The binder, a nanobody, covered a largely nonpolar patch on thioredoxin from Clostridium sp. The patch took in the Trp-Cys-Gly-Pro-Cys active-site motif, the first turns of the helix running out of it, and a neighbouring loop.

Target sequence: MIKVVNSNEFKSEIEKDIVLVDFFAEWCGPCKILSSVLDELQGEFEDKVNIIKVNVDNSMDIAQQYNISNIPSLVILKKGKEVQRLIGFSPKQVIKENIDKHL

Starting nanobody sequence: QVQLAETGGGLVQPGGARTLSCAASESISRFVLLGWYRQAPGKPRELVAEIWSDGRTNYGDSLKGRFTISRDNAANTVNLQMNNLAPEDTALYYCNAVELVNGPVDDYWGQGTQVTVSS

The two are predicted to dock like this:
């Protein structure tokens, strides 16, 4: 199960090498479809990629820090720094290809 | 072009019940996910109930089994039965439908119907 993090947990989780951050809200239907895609990817990446979720309604500070204006949004962090983002729903293969670029 | 129209809102006394109905301009069988959401002034929008194409349902955490979502294929509607209503249930209630079409995931919202629970 992919962890939904609060602000304190977020700071700890992004210290890992590769982190994929899923910005979502409970009212976002496409976010729910993306969540299933990420569950599959978590199994395929194992420990190579740390996948976490941020609820923009509960953690508005994180959403504002990353200038999240659309959901779903995926942000790829490498050693705590943003290297890429995908705005809107993305299919599994697109997400995988964009993460692979940074491994 | 999918259109969703909510009906059934209005003024309700505490402890009362009400059924909201969402009529779709397209067959509801084409949607992977149908749901009801609500927003009170100054609050974020929140999940009330959702129903998946395979029949699975989920409800917002605070509803304590008072609300039931169902679909009616004959009427082409998704319905929300609300029981034991309280002032905190006052909100604008929205219907949402999600479909997978050739590539991107799209969703559609209705304009909402107001439910007001008096004191």

All structures and binding outcomes here were computational estimates, and none was measured. Residues are numbered sequentially along each chain, without an antibody numbering scheme.

In the starting model, the binder's framework residues Tyr37 and Arg45 lay against target Trp27. Target Lys32 formed a hydrogen bond with Tyr37 and a salt bridge with Glu50 of CDR2, while the binder's Trp52 rested on target Lys32 and Ile33. From CDR3, Val98, Val105 and Asp107 together covered target Gly29, Pro30, Ile33 and Phe89.

Each candidate added mutations to the best design so far and was compared with it. Mutations were carried forward only when the modelled interaction got stronger.

## Candidate 1

Glu50Leu and Trp52Phe weakened the modelled interaction, and no reliable pose emerged. Both changed CDR2 beside target Lys32. Leucine could not replace the salt bridge from Glu50, and phenylalanine offered less surface than tryptophan to target Lys32 and Ile33. Either loss may have mattered.

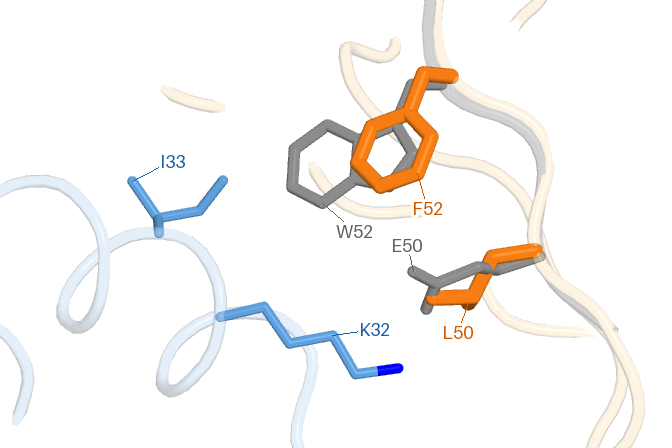
Glu50Leu and Trp52Phe laid onto the earlier pose near target Lys32 and Ile33, with old side chains gray, new ones orange and target residues blue. Dashes in these pictures mark polar contacts in a single prediction; the discussion ignores those that don't recur across predictions.

## Candidate 2

With Leu100Tyr and Val101Glu in CDR3, the modelled interaction got stronger. Leu100 had only grazed target Ile33, whereas the tyrosine settled against both Ile33 and Phe89, nonpolar neighbours well suited to an aromatic ring. Position 101 made no lasting target contact before or after. The tyrosine was the likelier cause, although neither mutation was tested alone. Both were carried forward.

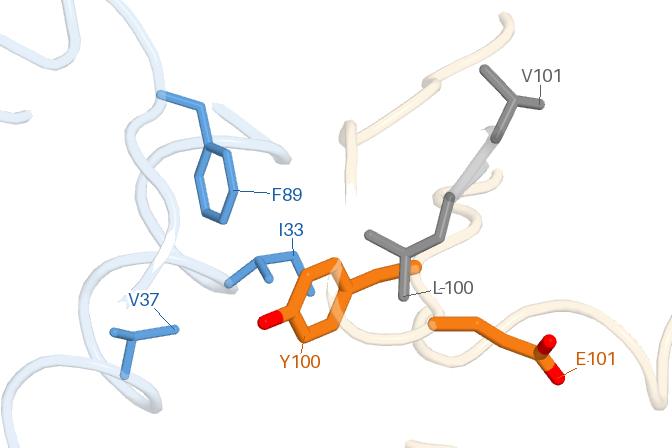
Leu100Tyr and Val101Glu with target Ile33, Val37 and Phe89.

## Candidate 3

Val98Ser and Val105Met made the modelled interaction much weaker, leaving the binder's position uncertain. Val98 had covered target Gly29 and Ile33, and Val105 had sat among target Pro30, Ile33 and Phe89. Serine is smaller and polar, and methionine longer and more flexible, so either could have spoiled a close nonpolar fit.

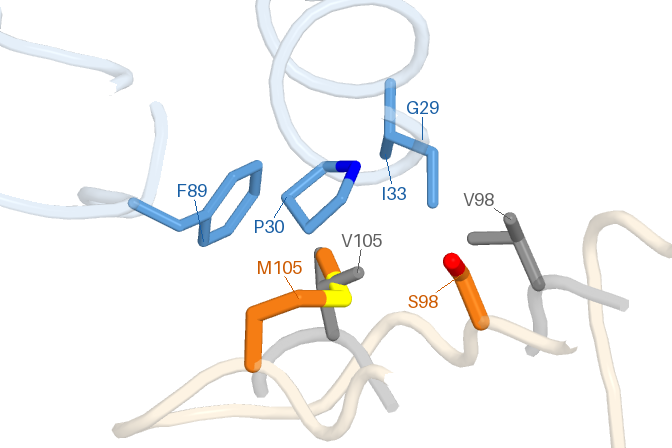
Val98Ser and Val105Met with target Gly29, Pro30, Ile33 and Phe89.

## Candidate 4

The modelled interaction weakened with Trp52Leu and Tyr100Phe, and the complex could not be placed with confidence. Phenylalanine kept the ring that had met target Ile33 and Phe89, losing only a hydroxyl. Leucine removed the broad indole over target Lys32 and Ile33. That was the larger chemical change, but the two effects could not be separated.

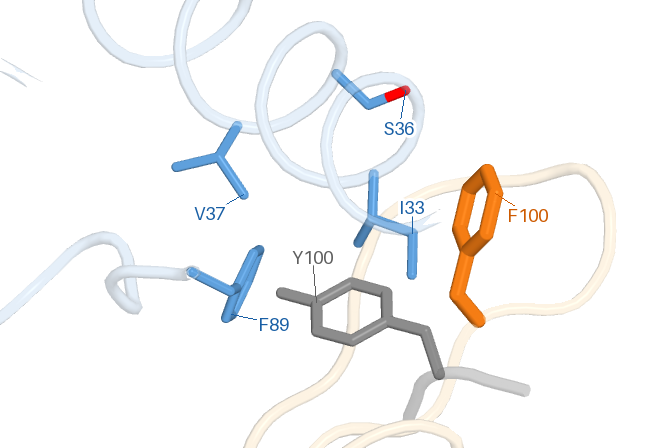
Tyr100Phe with target Ile33, Ser36, Val37 and Phe89.

## Candidate 5

Gly103Val and Asp107Thr gave a far weaker modelled interaction and no dependable pose. Gly103 had brushed target Phe89, and Asp107 had rested on target Pro30. Both replacements branch close to the backbone, which may have constrained CDR3, and threonine also removed a negative charge.

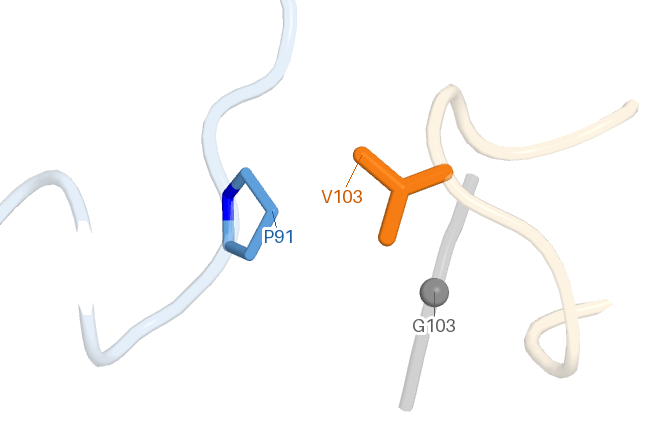
Gly103Val laid onto the earlier pose near target Pro91.

## Candidate 6

After Leu33Phe and Tyr100Trp, the modelled interaction was much weaker, with no trustworthy pose. The binder's Leu33, in CDR1, had lain along target Lys32, and Tyr100 against target Ile33 and Phe89. Both side chains grew, so crowding was a possible explanation.

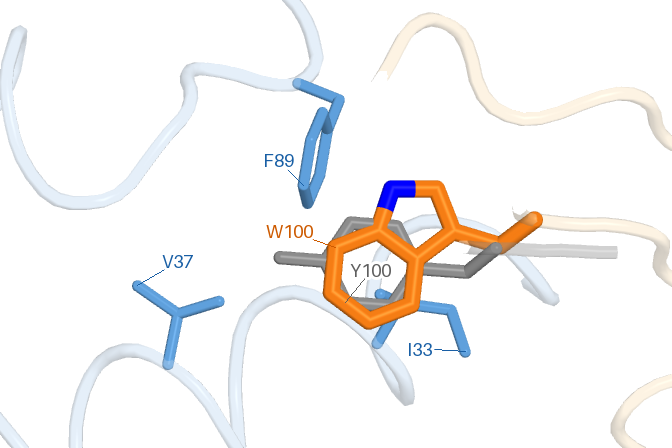
Tyr100Trp with target Ile33, Val37 and Phe89.

## Candidate 7

Leu33Gln with Val98Ser sharply weakened the modelled interaction, and the pose was unresolved. Polar groups replaced the leucine beside target Lys32 and the valine over target Gly29 and Ile33. Burying such groups is costly without hydrogen-bond partners, which may explain the decline.

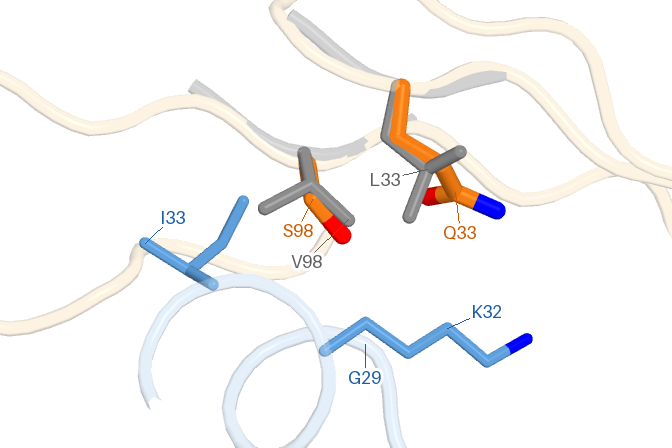
Leu33Gln and Val98Ser laid onto the earlier pose near target Gly29, Lys32 and Ile33.

## Candidate 8

Leu33Asp and Val105Met left the modelled interaction far weaker and the pose in doubt. An aspartate near target Lys32 might seem attractive, but the leucine had offered nonpolar packing, and Glu50 already paired with that charge. Methionine again replaced the compact valine against target Pro30, Ile33 and Phe89, so the aspartate could not be blamed alone.

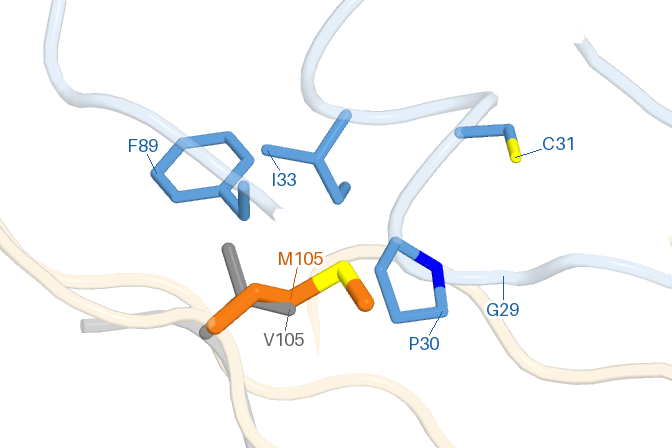
Val105Met laid onto the earlier pose near target Gly29, Pro30, Cys31, Ile33 and Phe89.

## Candidate 9

The modelled interaction got much weaker with Leu33Ile and Gly103Ala, and no convincing pose remained. These were small changes: a shifted branch beside target Lys32 and an added methyl near target Phe89. The earlier contacts did not explain so large a drop.

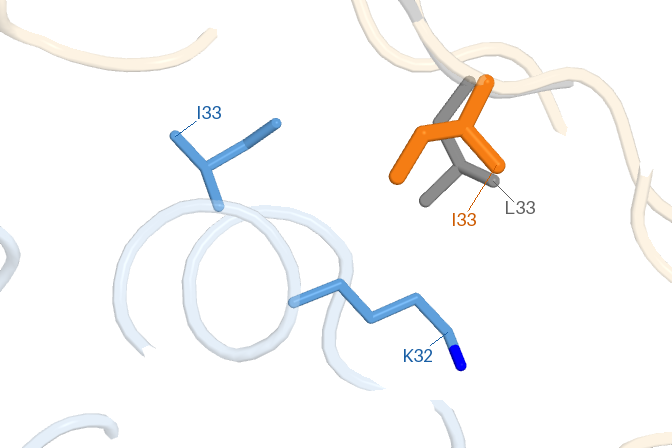
The binder's Leu33Ile with target Lys32 and Ile33.

## Candidate 10

Trp52Phe and Tyr100Leu greatly weakened the modelled interaction, and the binder had no settled placement. Both shrank aromatic side chains that had met target Ile33. Position 100 returned to the leucine that had hardly reached the target at the start, so reduced nonpolar coverage was a plausible cause.

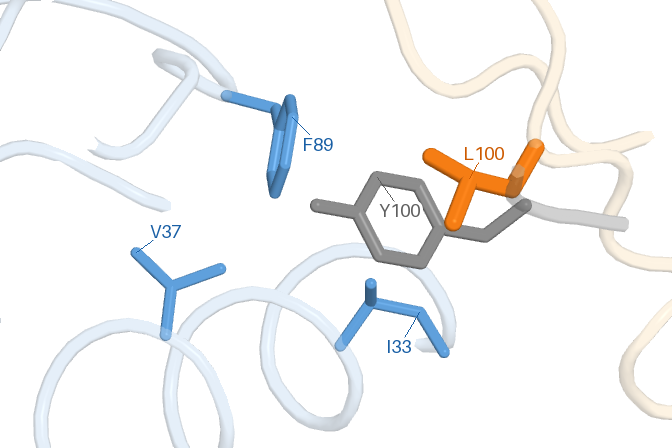
Tyr100Leu with target Ile33, Val37 and Phe89.

## Candidate 11

Leu33Phe and Tyr100Asp produced a weaker modelled interaction, in a different pose. Binder position 33 moved from target Lys32 to Phe89, while Asp100 kept target Ile33 but lost Phe89. A short, charged side chain is a poor substitute for a ring on nonpolar surface, and the new phenylalanine contact apparently did not compensate for the rearrangement.

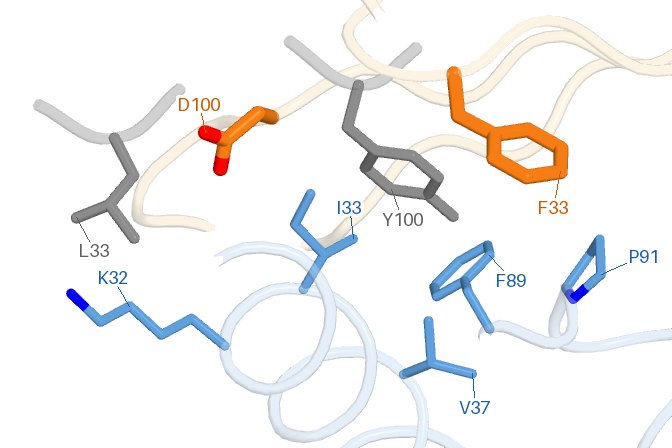
Leu33Phe and Tyr100Asp with target Lys32, Ile33, Val37, Phe89 and Pro91.

## Candidate 12

With Trp52Leu and Tyr100Arg, the modelled interaction became far weaker and yielded no reliable pose. The aromatic cover over target Lys32, Ile33 and Phe89 was reduced at both positions. The drop exceeded that of candidate 4, which shared Trp52Leu, suggesting that flexible, charged arginine suited position 100 less well than phenylalanine.

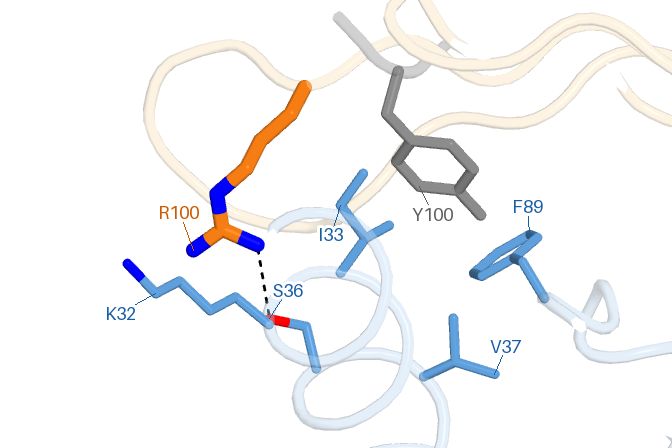
Tyr100Arg with target Lys32, Ile33, Ser36, Val37 and Phe89.

## Candidate 13

Pro104Ile, on its own, strengthened the modelled interaction. Neither residue made steady contact with the target, so direct packing did not explain the gain. Removing proline's backbone constraint may have helped CDR3 position the neighbouring Val105. The mutation joined Leu100Tyr and Val101Glu in the best design so far.

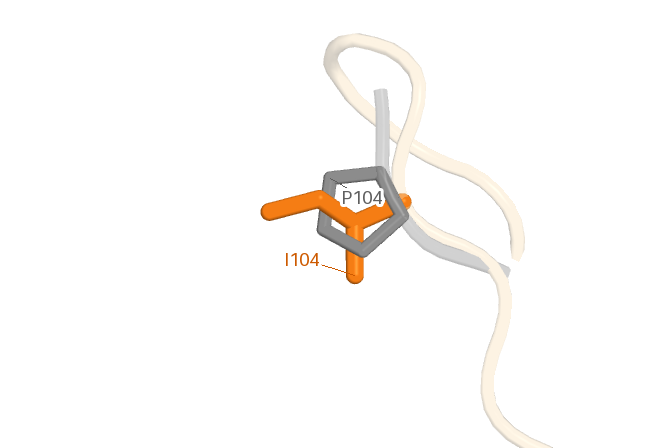
Pro104Ile, with no target residue close enough to be drawn.

## Candidate 14

Leu33Gln and Val98Met made the modelled interaction much weaker, and the pose became uncertain. Unlike serine, methionine kept position 98 nonpolar, but it may have been too long for the space over target Gly29 and Ile33. The glutamine beside target Lys32, shared with candidate 7, could equally have driven both results.

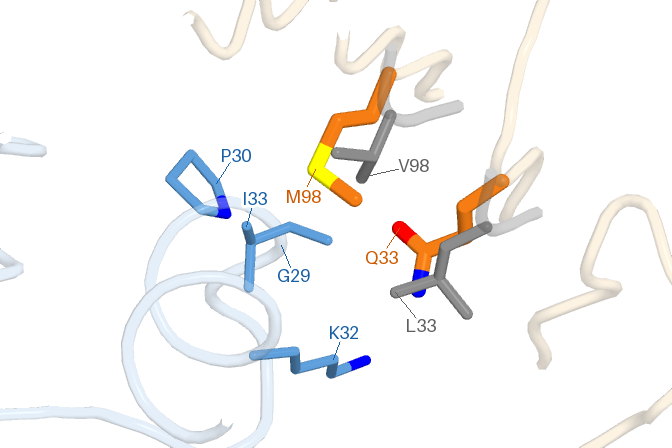
Leu33Gln and Val98Met with target Gly29, Pro30, Lys32 and Ile33.

## Candidate 15

A far weaker modelled interaction followed Leu33Gly and Tyr100His. The binder shifted to another pose, in which the glycine had no steady contact to replace leucine's with target Lys32. Histidine, a smaller and more polar ring than tyrosine, met target Ile33 but no longer Phe89. Both losses probably contributed.

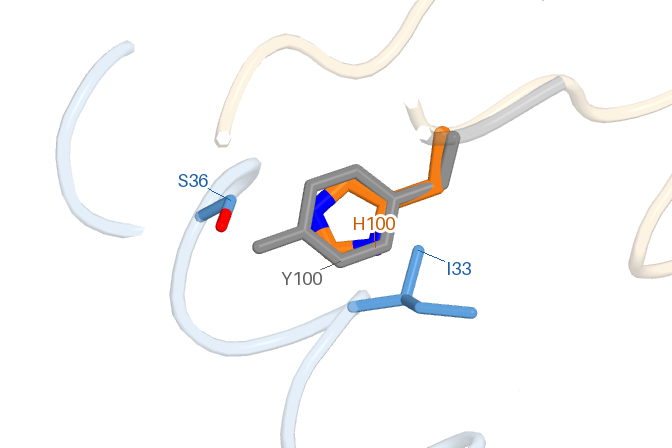
Tyr100His with target Ile33 and Ser36, the old binder laid onto the new pose.

## Candidate 16

Asp106Asn left the modelled interaction essentially unchanged. This CDR3 position had no persistent target contact in either form, which fitted the small effect of removing its charge. The best design so far retained Asp106.

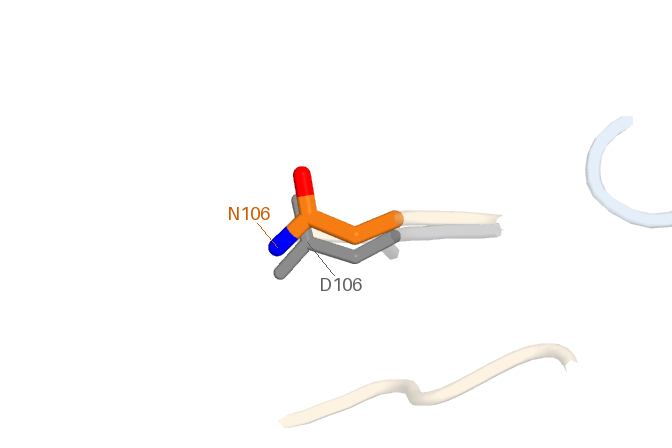
Asp106Asn, with no target residue near enough to be drawn.

## Candidate 17

With Asn96Gly and Gly103Asp, the modelled interaction grew stronger. Gly103 had only skimmed target Phe89 and Pro91, whereas the aspartate packed against Pro91. Position 96 had no steady target contact either way, and the hydrogen bond from binder Tyr37 to target Lys32 disappeared.

The new contact may have helped, but size alone was an unlikely reason, since candidates with alanine or valine at 103 had been much weaker. Those had carried different partner mutations and still had Pro104. Gly96 might also have altered the base of CDR3, so neither mutation could take sole credit. Both were carried forward.

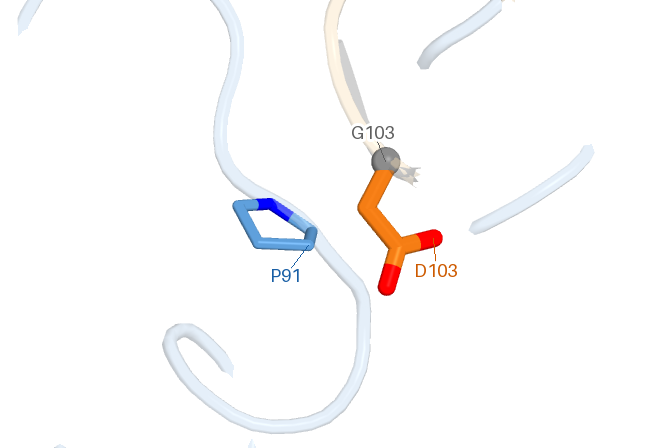
Gly103Asp with target Pro91.

## Candidate 18

Val32Thr and Asp107Leu weakened the modelled interaction. The binder's Thr32, in CDR1, packed on target Ile33, which the valine had only grazed. Leu107 kept the contact with target Pro30, and binder Leu33 gained one with target Gly29. These contacts did not explain the decline, though burying a hydroxyl or losing the charge at 107 might have carried a cost.

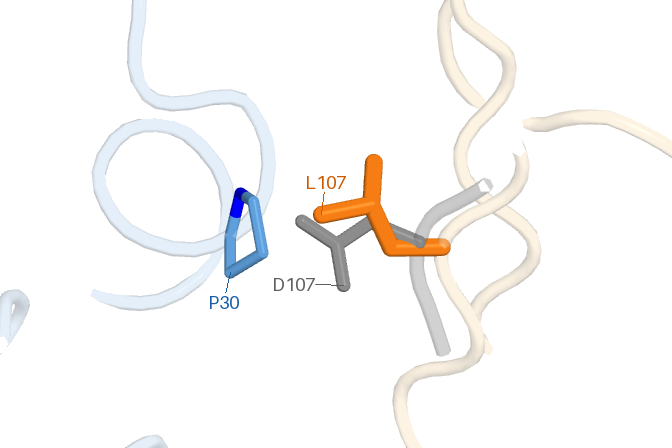
Asp107Leu with target Pro30.

## Candidate 19

The modelled interaction was much weaker with Tyr100Leu and Val105Gly, and the pose changed. Leu100 held target Ile33 but lost Phe89. Gly105 gave up valine's contacts with target Pro30, Ile33 and Phe89, and only brushed target Ser36 and Val37. With both side chains cut back, CDR3 probably lost much of its nonpolar anchoring.

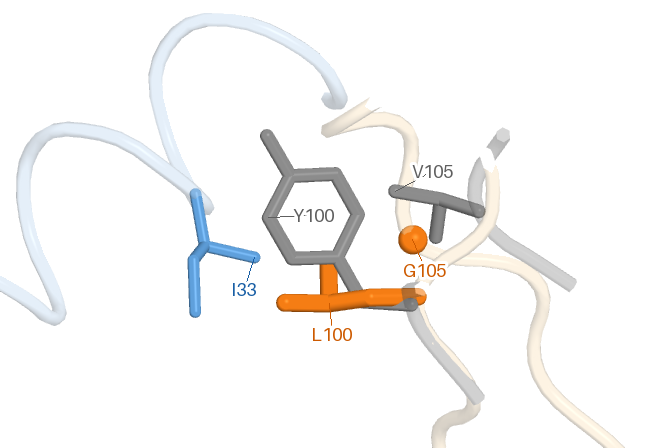
Tyr100Leu and Val105Gly near target Ile33, the old binder laid onto the new pose.

## The best design

Candidate 17 was the best overall, combining Asn96Gly, Leu100Tyr, Val101Glu, Gly103Asp and Pro104Ile, all in CDR3. Its modelled interaction was far stronger than that of the starting design, and its interface was predicted with confidence.

Final nanobody sequence: QVQLAETGGGLVQPGGARTLSCAASESISRFVLLGWYRQAPGKPRELVAEIWSDGRTNYGDSLKGRFTISRDNAANTVNLQMNNLAPEDTALYYCGAVEYENDIVDDYWGQGTQVTVSS

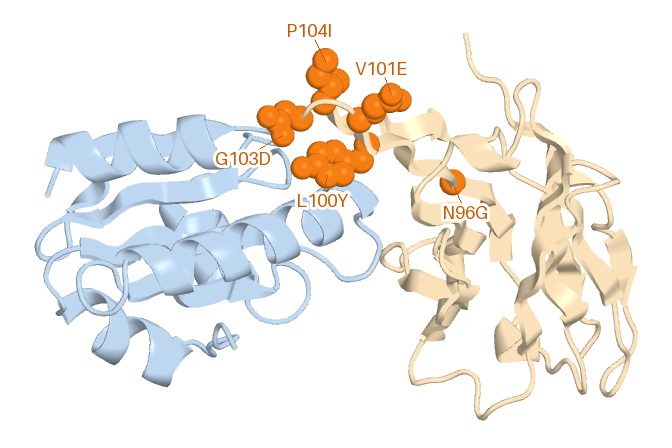
The whole final complex, with the target pale blue, the binder pale orange and side chains that differ from the start as orange spheres.

## What this target wants from a binder

The predictions favored close nonpolar coverage of target Gly29, Pro30, Ile33 and Phe89. In the binder, that meant tyrosine at 100 across Ile33 and Phe89, compact valine at 105 against Pro30, Ile33 and Phe89, and another valine at 98 over Gly29. Around target Lys32, they favored keeping Glu50 for the salt bridge, with the broad ring of Trp52 and the aliphatic Leu33 alongside.

At the edges, the best model placed binder Asp103 on target Pro91 and Asp107 on target Pro30. Framework Tyr37 and Arg45, which were never varied, covered target Trp27. Positions away from the target also deserved attention: isoleucine was favored over proline at 104, whereas the charge at 106 made little difference.

The predictions argued against shrinking Trp52, replacing Tyr100 or Leu33, changing the size or polarity of the valines at 98 and 105, and giving up Glu50 or Asp107. Those warnings came from paired mutations, so they applied more firmly to the combinations than to any single residue.